Q: The target is a PPC domain-containing protein: MKSKLIYESDGQRTYAVVMAAGDEAMSCLEQFAREVGLSAASLTAIGALRSAELAYFDWETKRYLPIPVEDQVEVASLIGDIAIGPDGKPAIHAHVVLGTRTGSAIAGHLKKANVRPTLEVIVTESPAHLCKRHDPASGLALIDPAT

The starting minibinder is: GERRESRRLLRELERAHERAMRALARRRLNPKTAEAVRELEENARRFFREARRLIRQGDLARFRSRVRSQQRYAEARAEVIGQLIEEQ

The two are predicted to dock like this:
């Protein structure tokens, strides 16, 4: 994983974060957010993966259902945010649309993404922090704008 | 002038950080909360090192911007750490 600060003004930073084969995207982004101290950001990316683990939140059971992706895919989109989680650390929340060899799509909540050959992420820091709070109705830690 | 004022601000921020860390060191913290505090301290050390570099290089606009980012991050972390302490 390599990064470049491409903009900084008024307490807002924009980074390019580039991952290579052998990198796992969620752990790399979590490490990056801790190292530079991001309390709120948005992120977008494109690239390709050799494999991934996605999930689907089933509202009736309040559980994530796994969606394994065992073949290589194109990252048609990765959209996410960074906020301070209930453990006091930056947390990455991302969803993806992945293109298969036939051009079909697999989409979901991103758990793990094994990069090959590259994932190119733009991280844009927000001017105000965001924190997550436990939401009793879903059982999830969700961004609370009142924080 | 401006460089001297920037050094003064940075010293004030460092003293405030040290005071906060000493106060937390007196508290009994569960492992989860203690890890969050350690990560905040590691982040602060990186910030002070980089902030001194920006002042030395005369990049005072970037220094001021980085101070805003750091204060925002520290405030968000302190709020959540405070809640973790209340819950233990």
């Amino acid at each position: 994983m390599k990064s470049k600060l491409i903009y900084e003004s008024d307490g807002q930073r924009t980074y390019a974060v580039v991952m290579a084969a052998g990198d796992e995207a969620m752990s790399c982004l979590e490490q990056f957010a801790r190292e530079v101290g991001l309390s709120a950001a948005s992120l977008t990316a494109i690239g390709a993966l050799r494999s991934a683990e996605l999930a689907y939140f089933d509202w009736e059971t309040k559980r994530y259902l796994p969606i394994p992706v065992e073949d290589q895919v194109e990252v048609a989109s990765l959209i996410g945010d960074i906020a301070i989680g209930p453990d006091g650390k930056p947390a990455i929340h991302a969803h993806v649309v992945l293109g298969t060899r036939t051009g079909s799509a697999i989409a979901g909540h991103l758990k793990k993404a094994n990069v090959r050959p590259t994932l190119e992420v733009i991280v844009t820091e927000s001017p105000a922090h965001l924190c997550k709070r436990h939401d009793p109705a879903s059982g999830l830690a969700l961004i609370d704008p009142a924080t | 002038g401006e460089r001297r004022e920037s050094r003064r601000l940075l010293r004030e921020l460092e003293r405030a950080h040290e005071r906060a860390m000493r106060a937390l060191a007196r508290r009994r913290l569960n492992p989860k909360t203690a890890e969050a505090v350690r990560e905040l301290e590691e982040n602060a050390r990186r910030f002070f090192r980089e902030a001194r570099r920006l002042i030395r290089q005369g990049d005072l606009a970037r220094f001021r911007s980085r101070v805003r980012s750091q204060q925002r991050y520290a405030e968000a972390r302190a709020e959540v750490i405070g809640q973790l302490i209340e819950e233990q």

A: Every structure and outcome here is a computed prediction, not a laboratory measurement.

Q: What does Arg77Asn do in the binder's third helix?

A: It is predicted to bind more tightly and becomes the baseline. Arg77 hydrogen-bonded to the backbone of target Gly88, whereas asparagine only grazes Gly88 and Ile84. Binder Glu35 gains a salt bridge to target Lys89, and binder Glu39 and Glu42 to target Arg34, so a shorter side chain may let the second helix settle better.

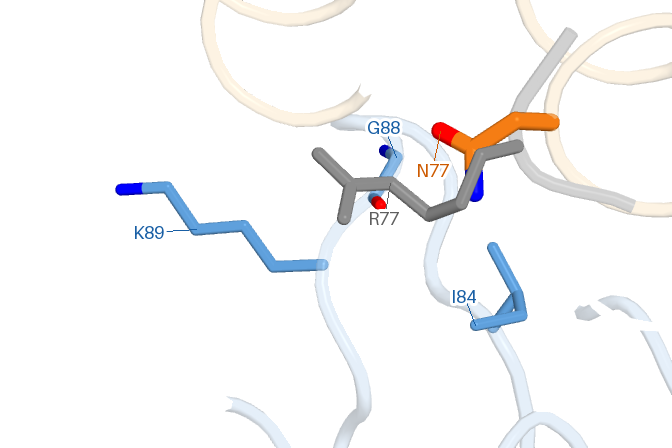
Arg77Asn near target Ile84, Gly88 and Lys89, with the old side chain gray, the new orange and target residues blue. In every panel, a dashed line is a polar contact in that particular model; the text follows the consensus of the predictions, so the two can differ.

Q: What about Ser65Gln with Leu84Val?

A: The modelled interface deteriorates sharply, leaving no reliable placement. Ser65 hydrogen-bonded to target Glu8 and the Gly11 backbone, while Leu84 merely brushed target Pro86. Glutamine may be too long for serine's niche, though the replacements cannot be separated.

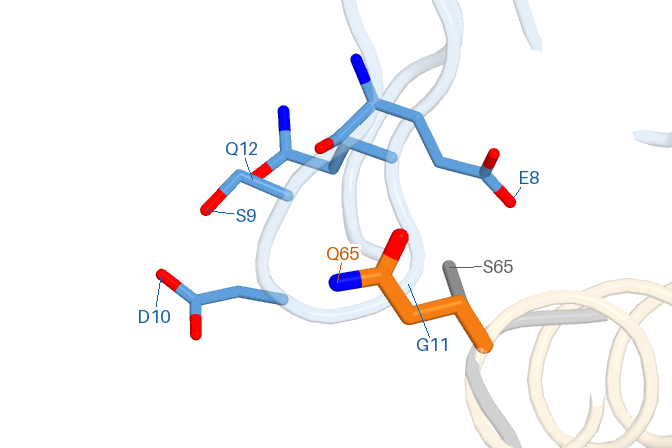
Ser65Gln beside target Glu8, Asp10 and Gly11.

Q: How do Arg66Trp and Arg68Lys fare?

A: This candidate is predicted to bind more weakly. Tryptophan trades an arginine's contact with the like-charged target Arg13 for packing on target Val36, and lysine keeps the salt bridge to target Asp10. These contacts do not explain the decline.

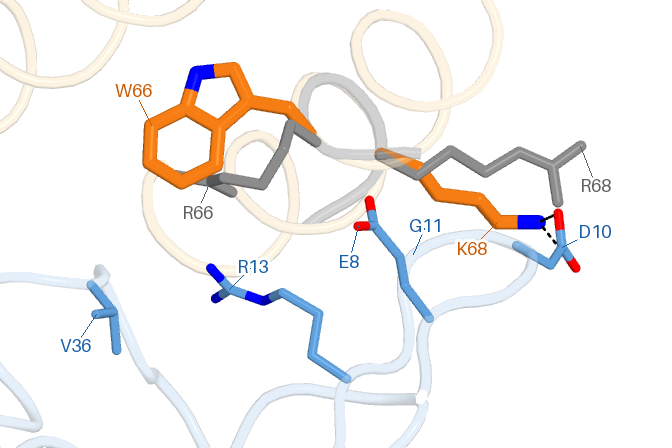
Arg66Trp and Arg68Lys with target Asp10, Arg13 and Val36.

Q: And Arg66Trp with Tyr73Asn and Leu84Met?

A: The combination is predicted to be severely damaging, and the binder's position becomes uncertain. Tyr73 lay across target Gly37, Leu38, Ser39, Ile84 and Pro90. Asparagine probably cannot cover that surface, although the other replacements may contribute.

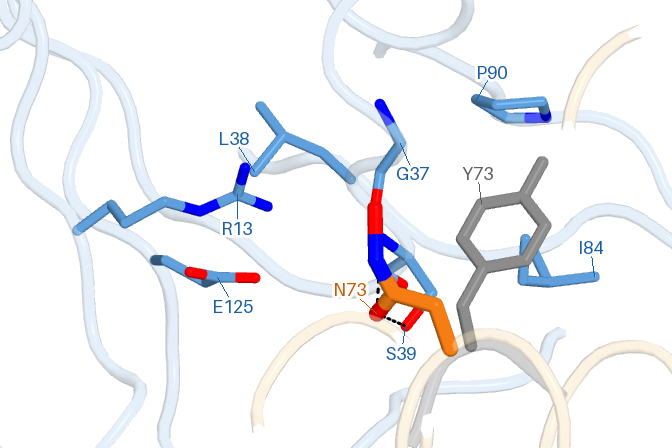
Tyr73Asn facing target Gly37, Leu38, Ser39, Ile84 and Pro90.

Q: What happens with Arg62Phe, Ser65Asp and Ala76Val?

A: Predicted binding is far weaker, with no dependable arrangement. Phenylalanine cannot keep Arg62's salt bridge to target Glu8, and aspartate would bring negative charge to that same acidic spot. Valine also adds bulk where Ala76 met target Ile84 and His129.

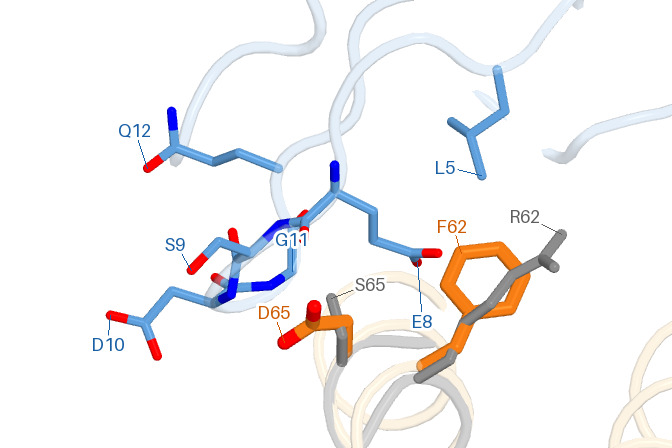
Ser65Asp and Arg62Phe, overlaid on the earlier pose, near target Glu8 and Asp10.

Q: How about Glu42Trp in the second helix, with Arg68Met?

A: The modelled interface improves, and both enter the baseline. Tryptophan exchanges a salt bridge with target Arg34 for packing against Arg34 and its neighbor Glu35. Methionine gives up the bridge to target Asp10 but rests on Asp10 and Gly11. Covering surface may be worth more here than pairing charges, though neither replacement earns the credit alone.

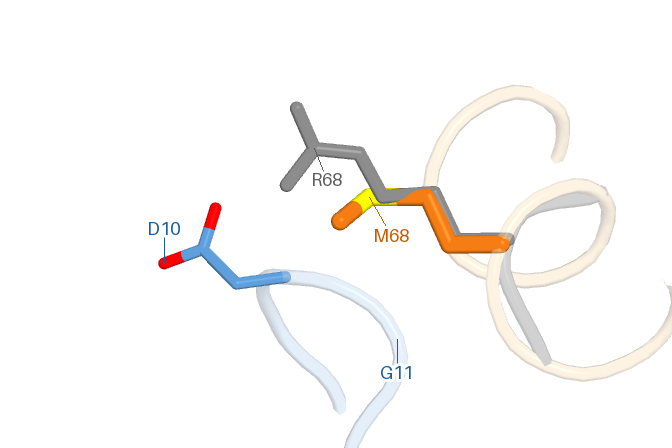
Arg68Met beside target Asp10 and Gly11.

Q: What does Ser69Asp do?

A: It is predicted to be highly damaging, leaving no credible complex. Ser69 hydrogen-bonded to target Glu125 and the Gly11 backbone. Aspartate lacks the hydroxyl donor and would probably repel Glu125.

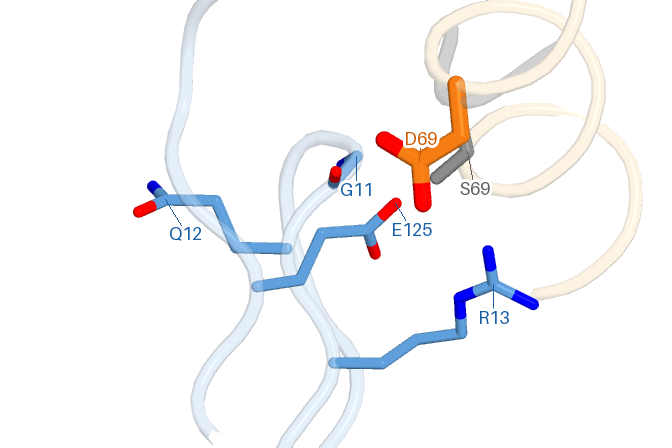
Ser69Asp, overlaid on the earlier pose, near target Gly11 and Glu125.

Q: And Ala36Lys?

A: The candidate is predicted to bind much more weakly. Ala36 scarcely reached target Asp87, while lysine hydrogen-bonds to the backbone of target Gly88. However, binder Glu35 and Glu39 lose contacts with target Lys89, and binder Trp42 leaves target Arg34. The longer, positive side chain may displace the second helix.

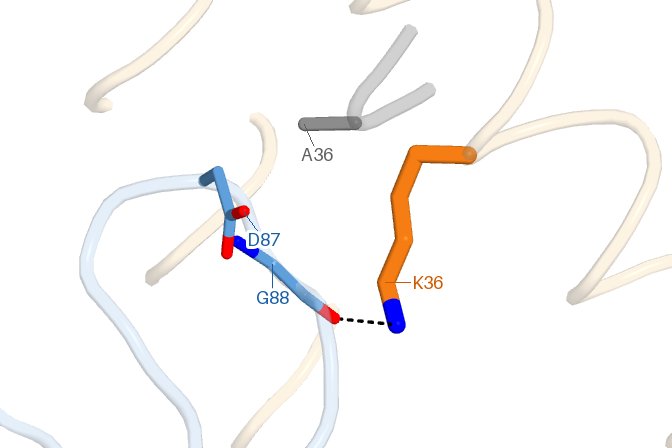
Ala36Lys next to target Asp87 and Gly88.

Q: What comes of Glu75Pro with Glu79Arg?

A: The modelled interface deteriorates greatly. Glu79 formed a salt bridge with target Arg133 and touched Cys131 and Thr147; arginine keeps only Thr147. Proline loses a faint contact with target His129 and may also distort the third helix.

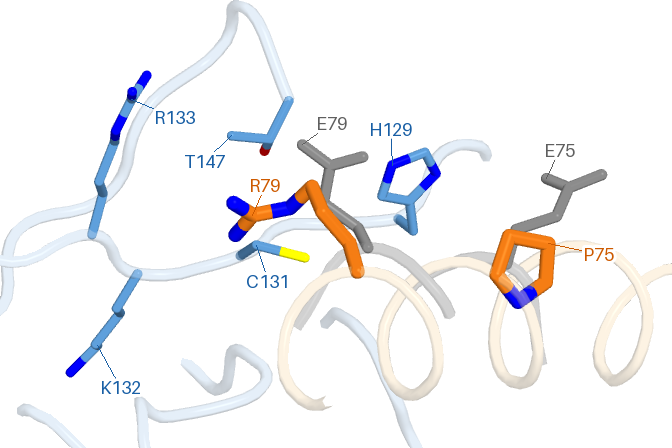
Glu79Arg and Glu75Pro near target His129, Cys131, Arg133 and Thr147.

Q: How do Glu39Phe, Gln83Arg and Leu84Arg compare with the baseline?

A: Together they are predicted to bind more weakly. Phe39 adds packing on target Pro90 but forfeits the salt bridge to target Arg34. Arg83 replaces a hydrogen bond to target Arg133 with a meeting of positive charges. Those costs may outweigh Arg84's new hydrogen bond to the backbone of target Pro86.

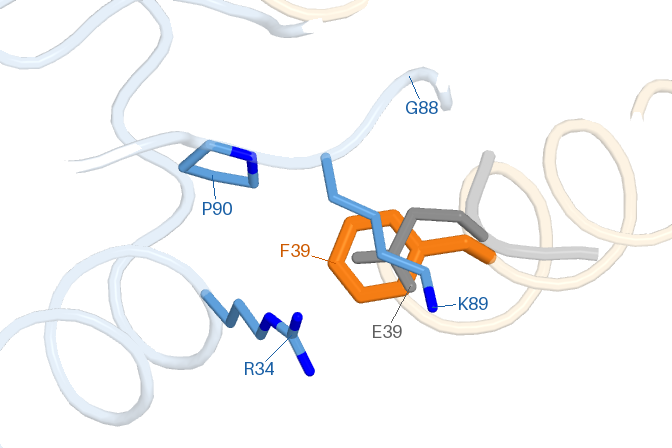
Glu39Phe with target Arg34, Lys89 and Pro90.

Q: What about Lys32Leu and Ala36Tyr?

A: The pair is predicted to be very damaging, and no trustworthy placement emerges. The original residues only skimmed target Pro86 and Asp87, so lost contacts explain little. As with lysine earlier, position 36 may lack room for a large side chain.

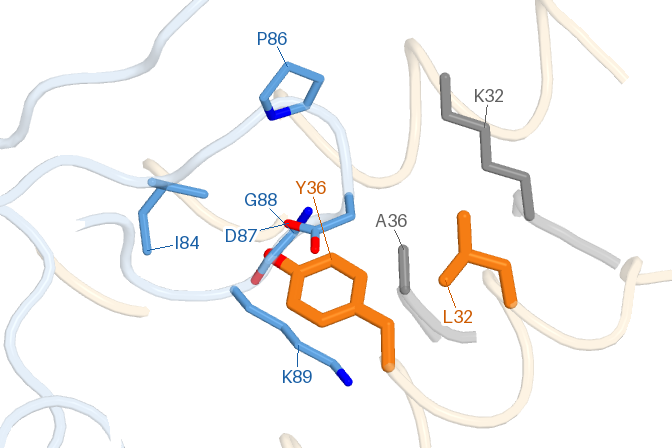
Ala36Tyr and Lys32Leu beside target Pro86, Asp87 and Gly88.

Q: And Arg72Gln, Asn77Ala and Val80Ala?

A: This candidate is predicted to bind more tightly, so all three carry forward. Gln72 surrenders arginine's salt bridge to target Glu125 and hydrogen bonds to the Gly11 and Ser126 backbone. It still rests on target Pro127 and Ala128, and now hydrogen-bonds to His129, including its backbone. Ala77 has no lasting contact, and Ala80, where valine pressed on target Pro86, lightly touches that loop. Smaller side chains may seat the helix better, but their separate contributions are unknown.

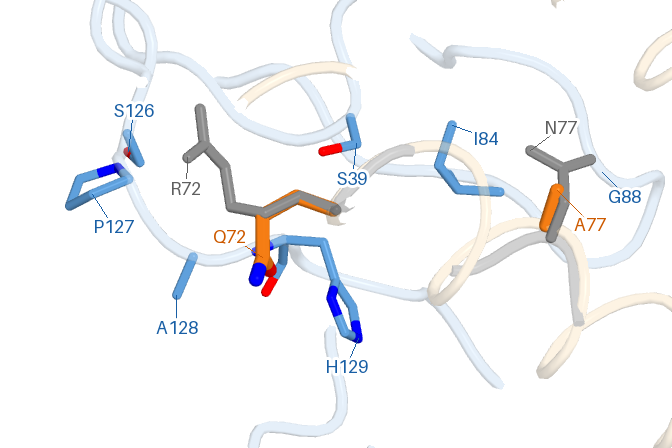
Arg72Gln and Asn77Ala with target Ile84, Gly88, Pro127, Ala128 and His129.

Q: What is the effect of Arg46Glu with Met68Leu?

A: The modelled interface deteriorates. Arg46 lay against target Glu35 and hydrogen-bonded to its backbone, whereas glutamate makes no stable contact. Leucine still touches target Asp10 and adds Gly11, so position 46 is the likelier cause.

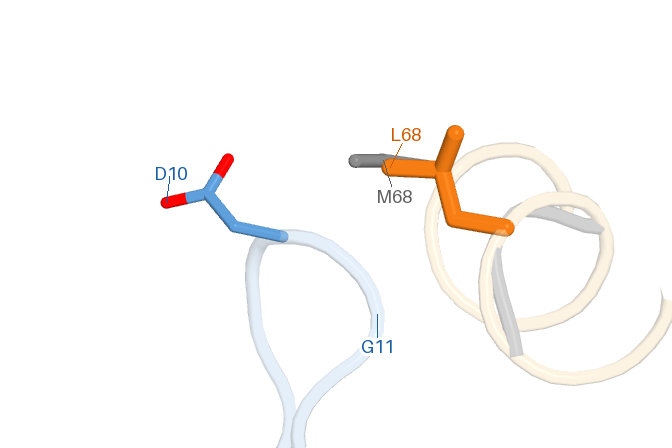
Met68Leu beside target Asp10 and Gly11.

Q: How do Tyr73Phe, Glu79Leu and Leu84His fare?

A: Predicted binding is much weaker. Phenylalanine preserves tyrosine's packing and adds target Pro90, while histidine hydrogen-bonds to the backbone of target Pro86. Leu79 gains contact with target His129 but loses the salt bridge to Arg133. That loss is a plausible cause, though the contacts hardly explain so large a decline.

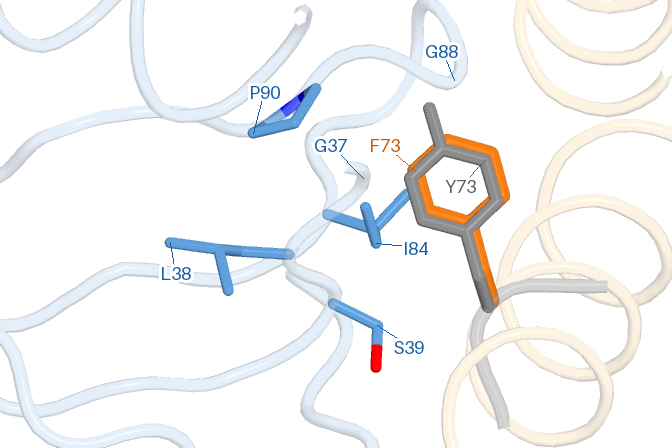
Tyr73Phe against target Gly37, Leu38, Ser39, Ile84 and Pro90.

Q: What does Ala76Val do by itself?

A: It is predicted to be damaging. Valine keeps alanine's contacts with target Ile84 and His129 and reaches Cys131. Yet binder Gln72 loses its bond to the His129 backbone, and binder Glu79 lifts off target Cys131 and Thr147, suggesting that the extra bulk acts as a wedge.

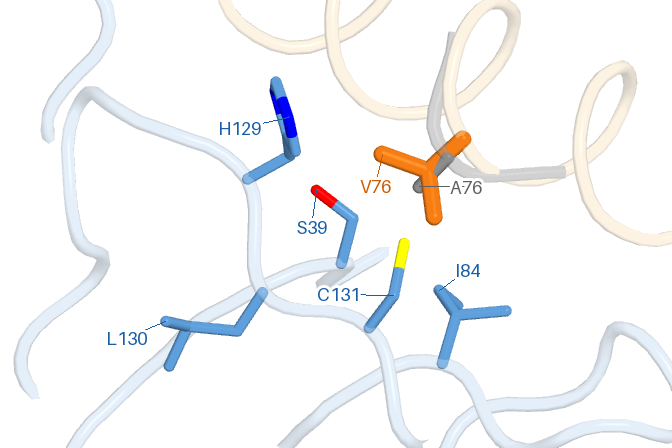
Ala76Val among target Ile84, His129 and Cys131.

Q: And Arg66His with Ser69Arg?

A: The modelled interface deteriorates drastically, with no convincing fit. In this baseline Arg66 forms a salt bridge with target Glu8, which histidine is unlikely to keep. Arginine at 69 could complement target Glu125, but probably cannot fit where serine did.

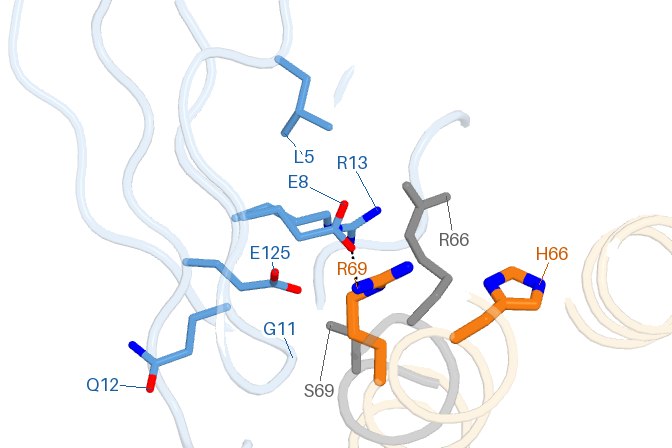
Ser69Arg and Arg66His near target Glu8, Gly11, Arg13 and Glu125.

Q: What happens with Glu79Arg and Ala80Pro?

A: They are predicted to bind far more weakly, with the binder's location unresolved. The charge reversal again removes the partner of target Arg133, and proline may kink the helix where Ala80 approached target Pro86.

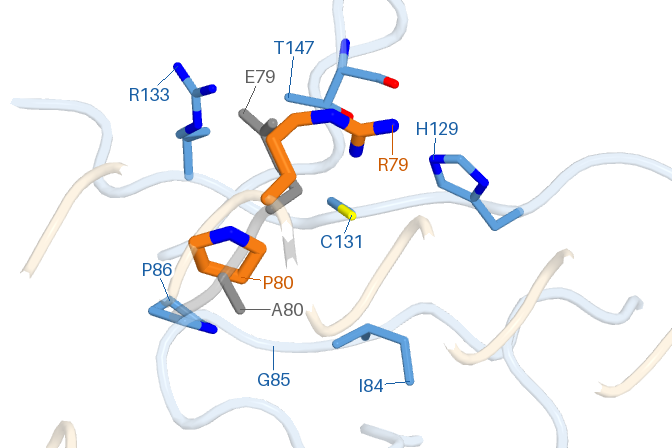
Glu79Arg and Ala80Pro, overlaid on the earlier pose, near target Pro86 and Arg133.

Q: What about Ser65Ala with Ala80Gln?

A: This pair is predicted to be severely damaging, and no reliable complex forms. Alanine removes the hydroxyl of Ser65, a residue that hydrogen-bonded to the backbone of target Asp10 and Gly11. Glutamine at 80 may crowd the target's Pro86 loop. Either could be responsible.

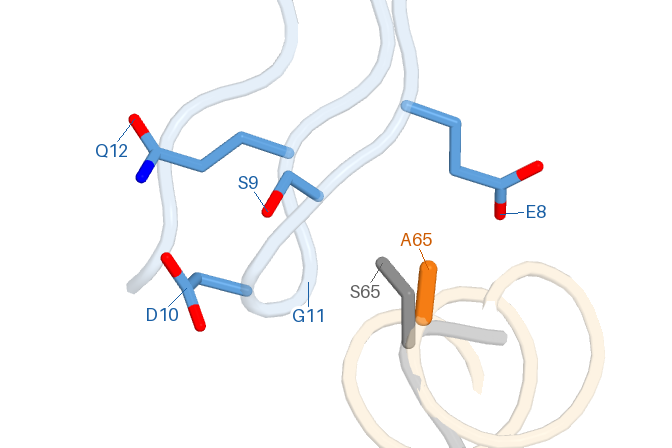
Ser65Ala, overlaid on the earlier pose, beside target Glu8, Ser9, Asp10 and Gly11.

Q: Which design is best overall?

A: The one carrying Glu42Trp, Arg68Met, Arg72Gln, Arg77Ala and Val80Ala. It is predicted to bind much more tightly than the start, with a confidently modelled interface: GERRESRRLLRELERAHERAMRALARRRLNPKTAEAVRELEWNARRFFREARRLIRQGDLARFRSRVMSQQQYAEAAAEAIGQLIEEQ

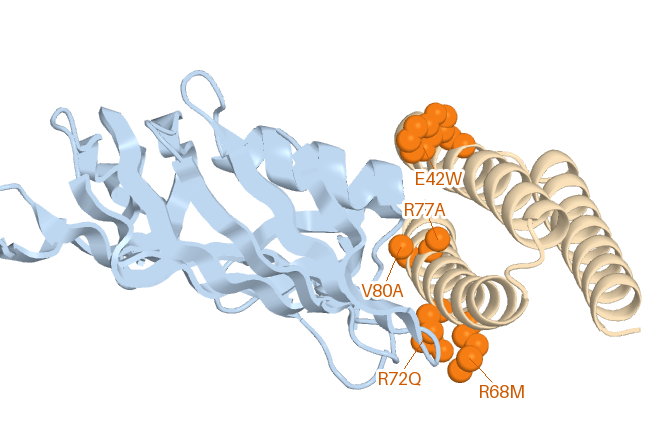
The final complex, with the target pale blue, the binder pale orange and side chains changed from the start as orange spheres.

Q: What does this target want from a binder?

A: Along the binder's third helix, the predictions favor small hydrogen-bonding serines at 65 and 69, facing the target's Gly11 turn, and an aromatic ring at 73 over target Gly37 to Ser39. They favor binder Arg62 and Arg66 opposite target Glu8, and binder Glu79 opposite target Arg133. Methionine at 68, glutamine at 72 and alanines at 76, 77 and 80 complete that face.

On the second helix, they favor Glu35 and Glu39 for target Lys89 and Arg34, Trp42 on target Arg34, and Arg46 against target Glu35. Several of these preferences rest on combined replacements.

The clearest things to avoid are aspartate at 69, lysine at 36 and valine at 76, each predicted to be damaging alone. Replacing Ser65 or Glu79, or putting proline in the third helix, also fares badly in every combination tried. An added contact helps little if it costs the neighboring residues theirs.